A phenylalanine on one of the helices of damage-inducible protein CinA, from Anaerolineaceae, offers a broad, oily ring for a binder to lean on. Our starting design, a 77-residue minibinder, gathers several side chains around it. Nothing here is measured in a lab: the structures and the effect of every swap are computed predictions.

The target, possibly a single domain of the protein: MASEKIEALLGALLIQKRMYLATAESCTGGLIANRITDIPGSSAYFLGGMVTYSYPSKMQWLGVKEETLNRYGAVSRETVVEMAFGVAHNLESICDASKLITIAVSGIAGPDGGTPTKPVGFVWIGWFFNNDLRATSFQFQGDRILIKNQSVDQALLGAYNWLLDLPN

The starting binder: MKELAEITFYEDEELTVIGASKEQLEDPNPPIGVLAMSKDPELAKKFLKEHGLDKKYDFQEFKMEDGVYHLIGTRKK

Predicted starting complex, target first:
């Protein structure tokens, strides 16, 4: 059933609410955007995304502060909230914040890159919508590809659940 | 305070403030200039006003799930 895929459910809800979606990805490498665009007609609500895979691209493209990265690292609440806000801010002349939800993801897909406090599978996801920010961390299991796919699932689900909670 | 680049980092028991680097502030669009974090948002606002940051930035305030407020400042146009 098409409604079984979270990206299809999210797309239908965005159309219903006359809302738009944009993304800021890191560890997922464009996979969120890919899953969104797998849905025919997604151009009606998907404004686009940025894959900010390095510190310089996070700073330059999304305005993530250098000291945020130096102090907290790329995989942190502080970084994903700046990423999610940053992509919304980049689009403010095109789309009002009351009609745009943004998703940001930064994490450690592995097999390398983990630390004792941020092991492989540790991922932060942030969302921004209508002057509100949400962020959650996850500890995913599995290999690199499975961690990336779980990150996408939770990123899309978080946006979907937020929109479902909106009053009519 | 004249230049935001002069406050790249401030922290005490109740408040953390992170400012953009001088290089980032030279970017004309879009500047995310300041993040202030505190469980007491009025303390954060007082700090921002005392340092003149409220004259350079428009702040949006967000309450996170653990009760910490994030005040995000974007450059005034």
């Amino acid at each position: 059933m098409a409604s079984e895929k979270i990206e299809a459910l999210l797309g239908a809800l965005l159309i219903q609410k006359r809302m738009y979606l944009a993304t800021a990805e890191s560890c997922t490498g464009g996979l969120i955007a890919n899953r969104i665009t797998d849905i025919p007609g997604s151009s009606a609500y998907f404004l686009g995304g940025m894959v900010t895979y390095s510190y310089p691209s996070k700073m330059q493209w999304l305005g993530v502060k250098e000291e945020t990265l130096n102090r907290y690292g790329a995989v942190s609440r502080e970084t994903v909230v700046e990423m999610a806000f940053g992509v919304a801010h980049n689009l403010e002349s095109i789309c009002d914040a009351s009609k745009l939800i943004t998703i940001a993801v930064s994490g450690i897909a592995g097999p390398d890159g983990g630390t004792p406090t941020k092991p492989v599978g540790f991922v932060w996801i942030g969302w921004f919508f209508n002057n509100d920010l949400r962020a959650t961390s996850f500890q995913f299991q599995g290999d690199r590809i499975l961690i990336k796919n779980q990150s996408v699932d939770q990123a899309l689900l978080g946006a979907y659940n937020w929109l479902l909670d909106l009053p009519n | 305070m004249k230049e935001l680049a002069e406050i790249t980092f401030y922290e005490d028991e109740e408040l953390t403030v992170i400012g953009a680097s001088k290089e980032q502030l030279e970017d004309p669009n879009p500047p995310i200039g300041v993040l202030a974090m505190s469980k007491d948002p009025e303390l954060a606002k007082k700090f921002l006003k005392e340092h003149g940051l409220d004259k350079k930035y428009d702040f949006q305030e967000f309450k996170m799930e653990d009760g910490v407020y994030h005040l995000i400042g974007t450059r005034k146009k």

That ring is the target's Phe85, and the binder meets it with Ile32, Gln60, Phe62, Ile72 and Thr74. Elsewhere, binder Ile18 and Ala20 lie against the target's Lys65, while binder Glu11, Asp66 and Lys77 form salt bridges with the target's Arg71, Arg77 and Glu92, respectively. Each variant is made from the running best, initially this design, and compared with it.

## Histidine at 60

Swapping glutamine 60 to histidine decreases predicted affinity sharply. From its strand, the binder's Gln60 rests against the target's Phe85 and hydrogen bonds to its Asn131. Histidine can also hydrogen bond, but its rigid ring may be unable to serve both partners. The variant cannot be placed reliably on the target, so its contacts are unknown.

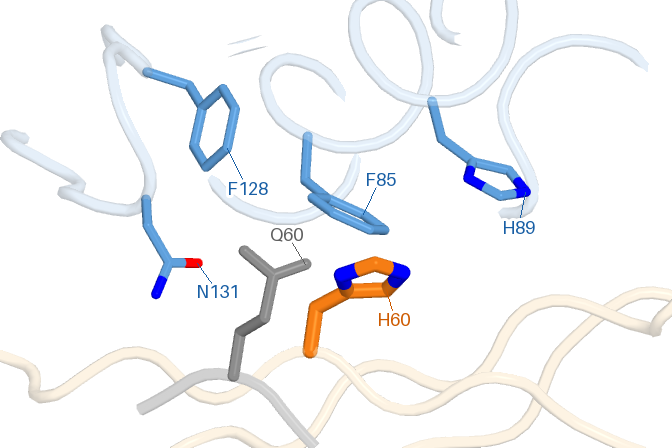
Glutamine 60 to histidine near target Phe85, His89, Phe128 and Asn131, with the old side chain gray, the new one orange and target residues blue. In every panel, a dashed line is a polar contact in that particular model; the text goes by what most predictions agree on, which may be fewer bonds.

## Glutamate at 68

With valine 68 to glutamate, the modelled interface deteriorates badly. Binder Val68 only grazes the target's Arg77, so an acid might seem a natural partner, yet no dependable binding arrangement emerges. That faint contact doesn't explain the loss, though giving up valine, which suits strands well, could unsettle the binder.

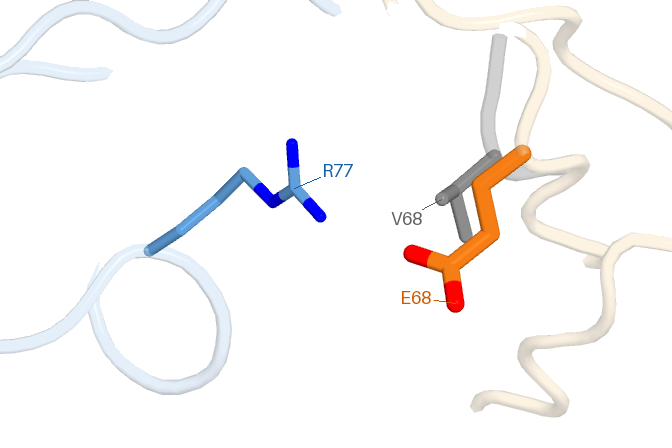
Valine 68 to glutamate, laid onto the earlier pose beside target Arg77.

## Positions 9 and 37

Phenylalanine 9 to tryptophan, together with methionine 37 to asparagine, decreases predicted affinity. Binder Phe9 lies against the target's Glu67 and Arg71, and binder Met37 against its Tyr72 and Glu78. A larger ring may fit poorly, or a short polar side chain may leave surface uncovered. The placement is uncertain, and neither swap can be singled out.

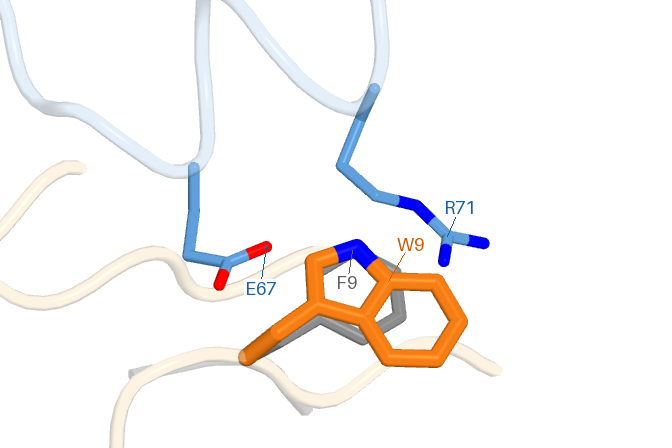
Phenylalanine 9 to tryptophan, with target Glu67 and Arg71.

## Positions 35 and 60

Predicted affinity falls steeply when leucine 35 to arginine joins glutamine 60 to asparagine, and the docking becomes unreliable. Binder Leu35 lightly contacts the target's Lys65 and Glu82, so arginine would face a like charge as well as an opposite one. Asparagine keeps glutamine's amide but is a carbon shorter, perhaps too short to reach target Asn131. Either could be responsible.

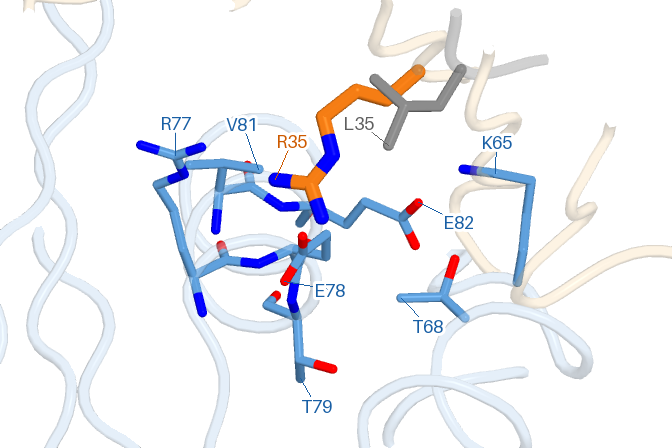
Leucine 35 to arginine, laid onto the earlier pose near target Lys65, Glu78 and Glu82.

## Positions 20 and 61

This variant combines alanine 20 to arginine with glutamate 61 to threonine, and the modelled interface deteriorates greatly. The binder's Ala20 sits in a loop against target Lys65, whereas its Glu61 just brushes target Asn131. Bulk and positive charge beside a lysine could be costly, but with two swaps and no trustworthy placement, that remains a guess.

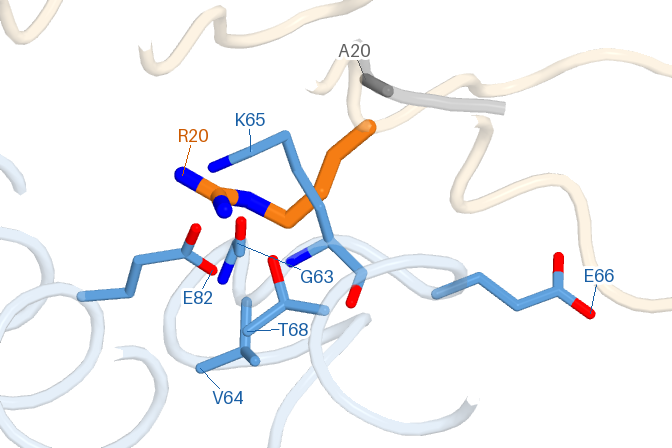
Alanine 20 to arginine, laid onto the earlier pose near target Lys65, Glu66 and Glu82.

## Positions 32 and 65

Isoleucine 32 to tryptophan, paired with glutamate 65 to alanine, brings a large decrease in predicted affinity and no settled binding arrangement. Both are loop residues: binder Ile32 leans on the target's Phe85, and binder Glu65 skims its Ala135. Tryptophan may be too big for an already busy patch, although the lost acid could also matter.

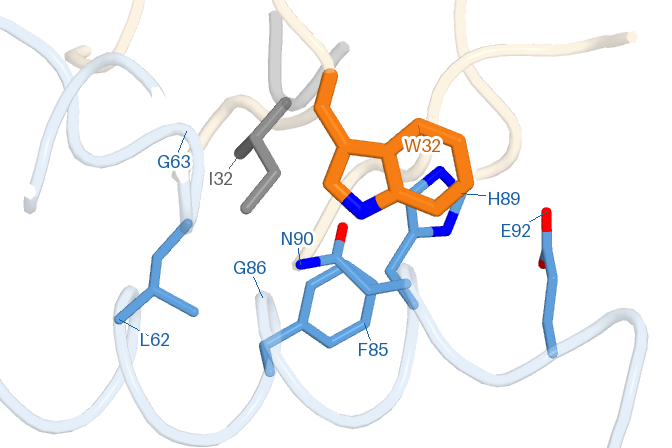
Isoleucine 32 to tryptophan, laid onto the earlier pose near target Phe85, Gly86 and His89.

## Positions 33 and 65

The swaps glycine 33 to glutamine and glutamate 65 to glycine make the modelled interface deteriorate severely. Binder Gly33, on a strand, has only slight contact with target Lys65, and adding a side chain may obstruct that approach. Glycine at binder position 65 might also loosen its loop. The uncertain structure cannot separate these possibilities.

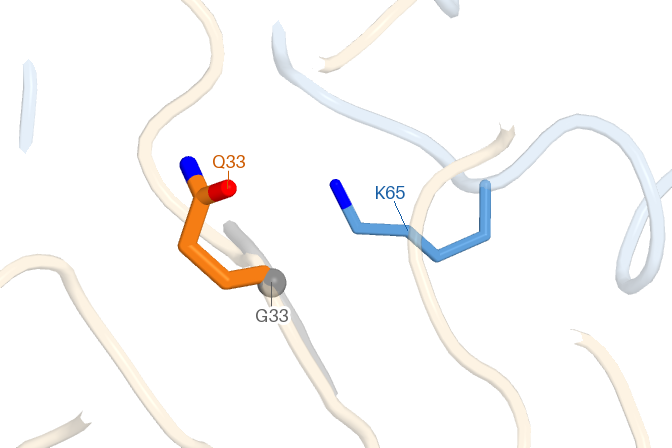
Glycine 33 to glutamine, with target Lys65.

## Valine at 18

Trimming isoleucine 18 to valine decreases predicted affinity and leaves the binder's position in doubt. Its Ile18 reaches from a strand to the target's Lys65, Glu67, Thr68 and Tyr72. Even polar residues offer carbon surfaces for packing, and valine, one carbon smaller, probably covers them less well.

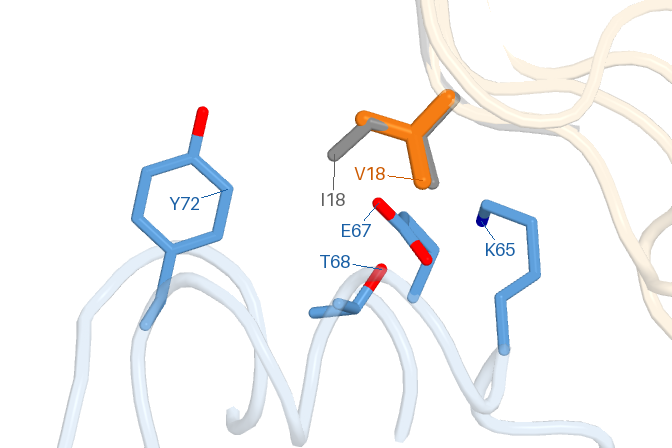
Isoleucine 18 to valine, among target Lys65, Glu67, Thr68 and Tyr72.

## Leucine at 60

Changing glutamine 60 to leucine causes a major drop in predicted affinity, with no reliable placement. Leucine could suit the target's Phe85, but cannot hydrogen bond to its Asn131. Taken with the histidine and asparagine variants, this suggests that the position needs both glutamine's reach and its polar tip.

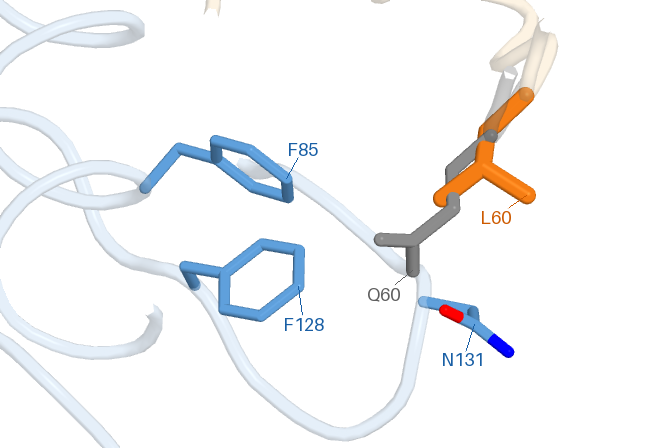
Glutamine 60 to leucine, with target Phe85, Phe128 and Asn131.

## Positions 31 and 74

The modelled interface deteriorates heavily with proline 31 to glutamate plus threonine 74 to isoleucine. Binder Pro31 sits at the fringe of target His89, while binder Thr74 lies against both His89 and Phe85. Losing proline may relax the loop, and isoleucine may crowd the two rings. No credible complex is available to decide between them.

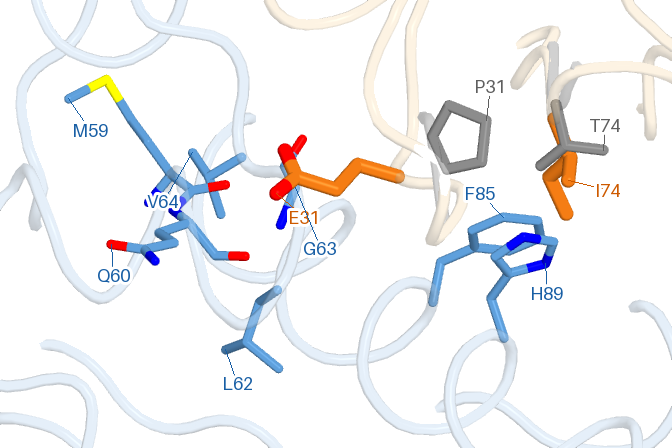
Threonine 74 to isoleucine and proline 31 to glutamate, laid onto the earlier pose near target Leu62, Phe85 and His89.

## Leucine at 62

Swap phenylalanine 62 to leucine, and predicted affinity decreases dramatically. The binder's Phe62 spans the target's Phe85, Phe128, Asn131, Asp132 and Leu133, linking a helix to the neighbouring strands. The variant's docking is unclear, but leucine probably lacks the broad, flat face needed to cover this patch.

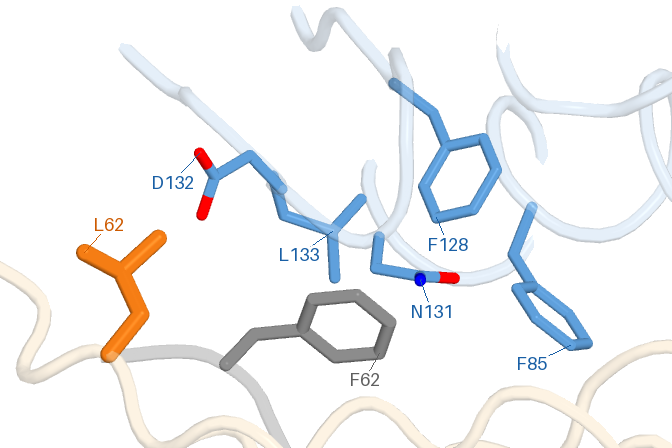
Phenylalanine 62 to leucine, with target Phe85, Phe128, Asn131, Asp132 and Leu133.

## Positions 20 and 35

Alanine 20 to glutamine and leucine 35 to glutamine together produce a large deterioration in the modelled interface, leaving no firm placement. Both original residues border the target's Lys65. Glutamine is uncharged, so repulsion is no explanation here. Extra bulk at binder position 20 or a polar group at 35 could be.

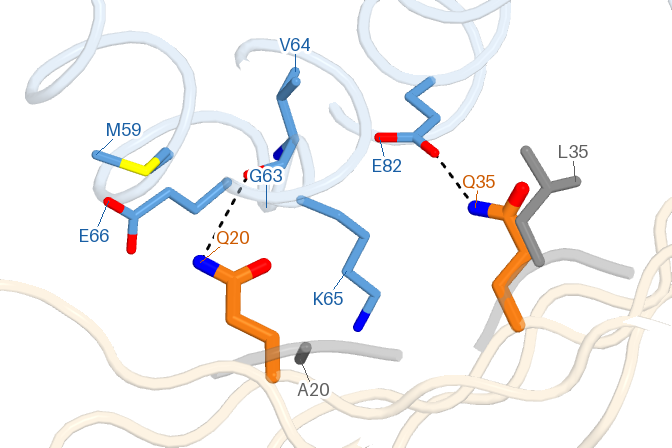
Alanine 20 to glutamine and leucine 35 to glutamine, near target Lys65, Glu66 and Glu82.

## Glycine at 20

Alanine 20 to glycine increases predicted affinity greatly. Position 20 itself now hardly meets the target's Lys65, but the binder's Gly19 and Ile32 gain backbone hydrogen bonds to that lysine, and its Ser21 settles against target Glu66. Removing the methyl group seems to give the backbone room or freedom to close in, consistent with the losses in variants carrying larger residues here. This becomes the running best.

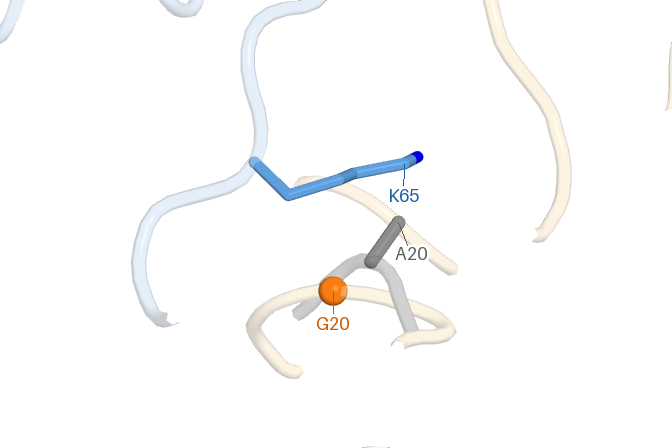
Alanine 20 to glycine, beside target Lys65.

## Position 62 with Gly20 in place

Made on the new running best, phenylalanine 62 to leucine again decreases predicted affinity sharply and leaves the docking unresolved. The gains around target Lys65 apparently cannot replace a ring nestled against target Phe85, Phe128 and Leu133.

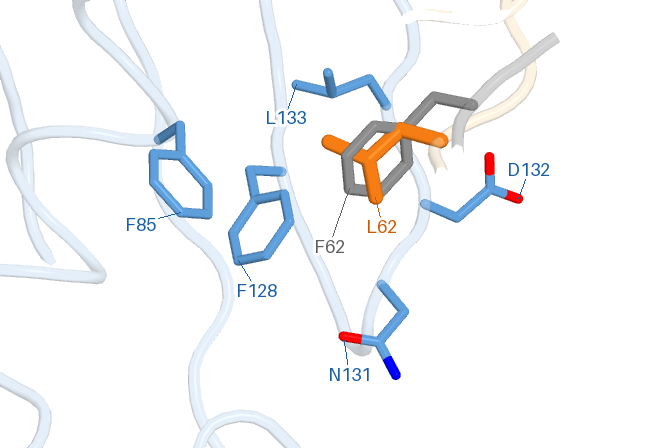
Phenylalanine 62 to leucine in the Gly20 design, with target Phe85, Phe128 and Leu133.

## Isoleucine at 33

After glycine 33 to isoleucine, the modelled interface deteriorates by a wide margin. In the running best, binder Gly33 makes a backbone hydrogen bond to target Lys65. Ile33 retains only a glancing contact, and the bond from binder Gly19 to the same lysine disappears too. A side chain here probably gets in the way, which would also fit the earlier glutamine variant.

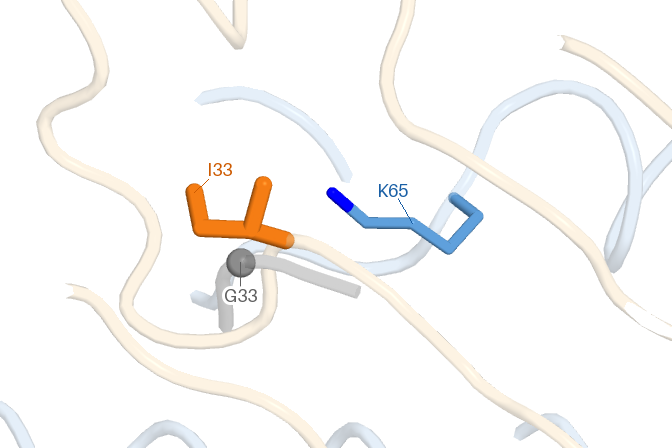
Glycine 33 to isoleucine, beside target Lys65.

## Tyrosine at 70

Histidine 70 to tyrosine leaves predicted affinity essentially unchanged. From its strand, binder His70 makes marginal contact with the target's Arg77, Glu78 and Val81. Tyrosine hydrogen bonds to Arg77 and lies against Val81, but binder Glu23 also ends up near target Glu66. That like-charge pairing may offset the gains, and the running best keeps histidine.

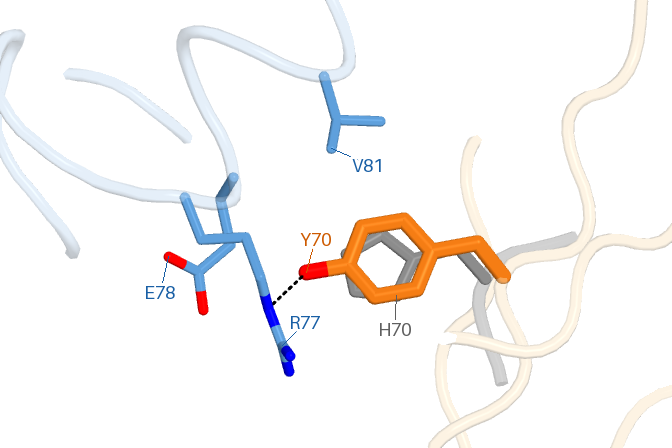
Histidine 70 to tyrosine, with target Arg77, Glu78 and Val81.

## Positions 35 and 70

Combining leucine 35 to valine with histidine 70 to tyrosine improves the modelled interface greatly. In the running best, binder Leu35 presses against target Lys65 and Glu82, and valine keeps only the Glu82 contact. Binder Tyr70 covers target Val81, this time without the Arg77 bond. The binder's Met64 gains contact with target Arg134, while its Met37 leaves target Tyr72.

Tyrosine alone made no difference, so valine tips the balance, though it may need tyrosine alongside. A compact hydrophobic residue may leave target Lys65 more room than leucine, arginine or glutamine would. Both swaps are kept.

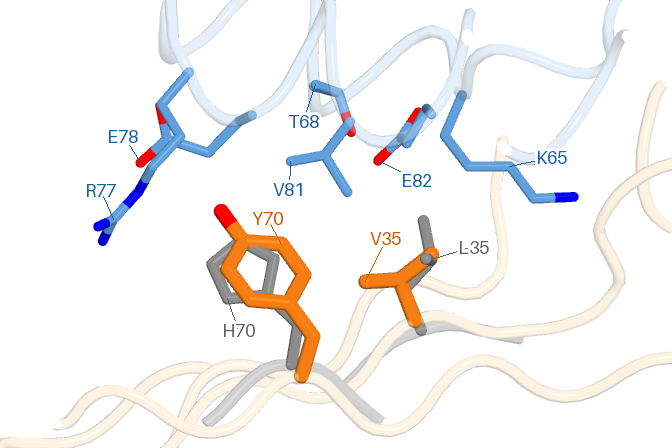
Histidine 70 to tyrosine and leucine 35 to valine, near target Lys65, Val81 and Glu82.

The best design overall carries Gly20, Val35 and Tyr70. Its interface is modelled with confidence, and its predicted affinity is far above the starting design's.

The final binder: MKELAEITFYEDEELTVIGGSKEQLEDPNPPIGVVAMSKDPELAKKFLKEHGLDKKYDFQEFKMEDGVYYLIGTRKK

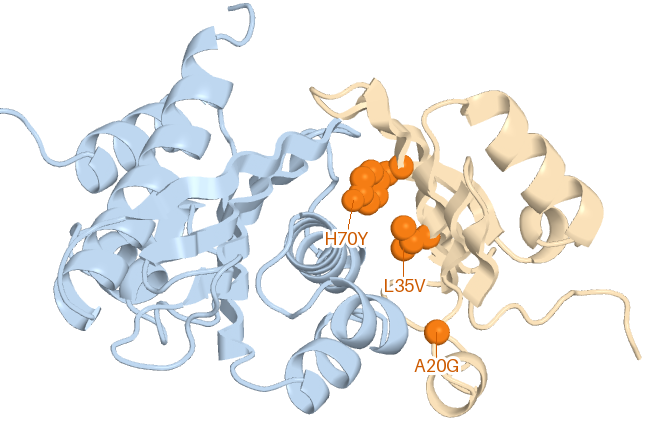
The final complex, with the target pale blue, the binder pale orange and the side chains that differ from the start as orange spheres.

## What this target wants

Around the target's Phe85, the predictions favor a broad aromatic ring at binder position 62 and glutamine at 60, long and polar enough to bond with target Asn131. Binder Ile32, Ile72 and Thr74 complete that patch.

Around the target's Lys65, they favor space for backbone hydrogen bonds: glycine at binder positions 20 and 33, with isoleucine at 18 for packing. Valine at 35 is favored in combination with tyrosine at 70, which lies on target Val81. The salt bridges from binder Glu11, Asp66 and Lys77 persist, though no swap tests them.

The predictions argue against shrinking binder Phe62 or Ile18, replacing its Gln60, putting an acid at its position 68, or crowding the target's Lys65 with larger side chains.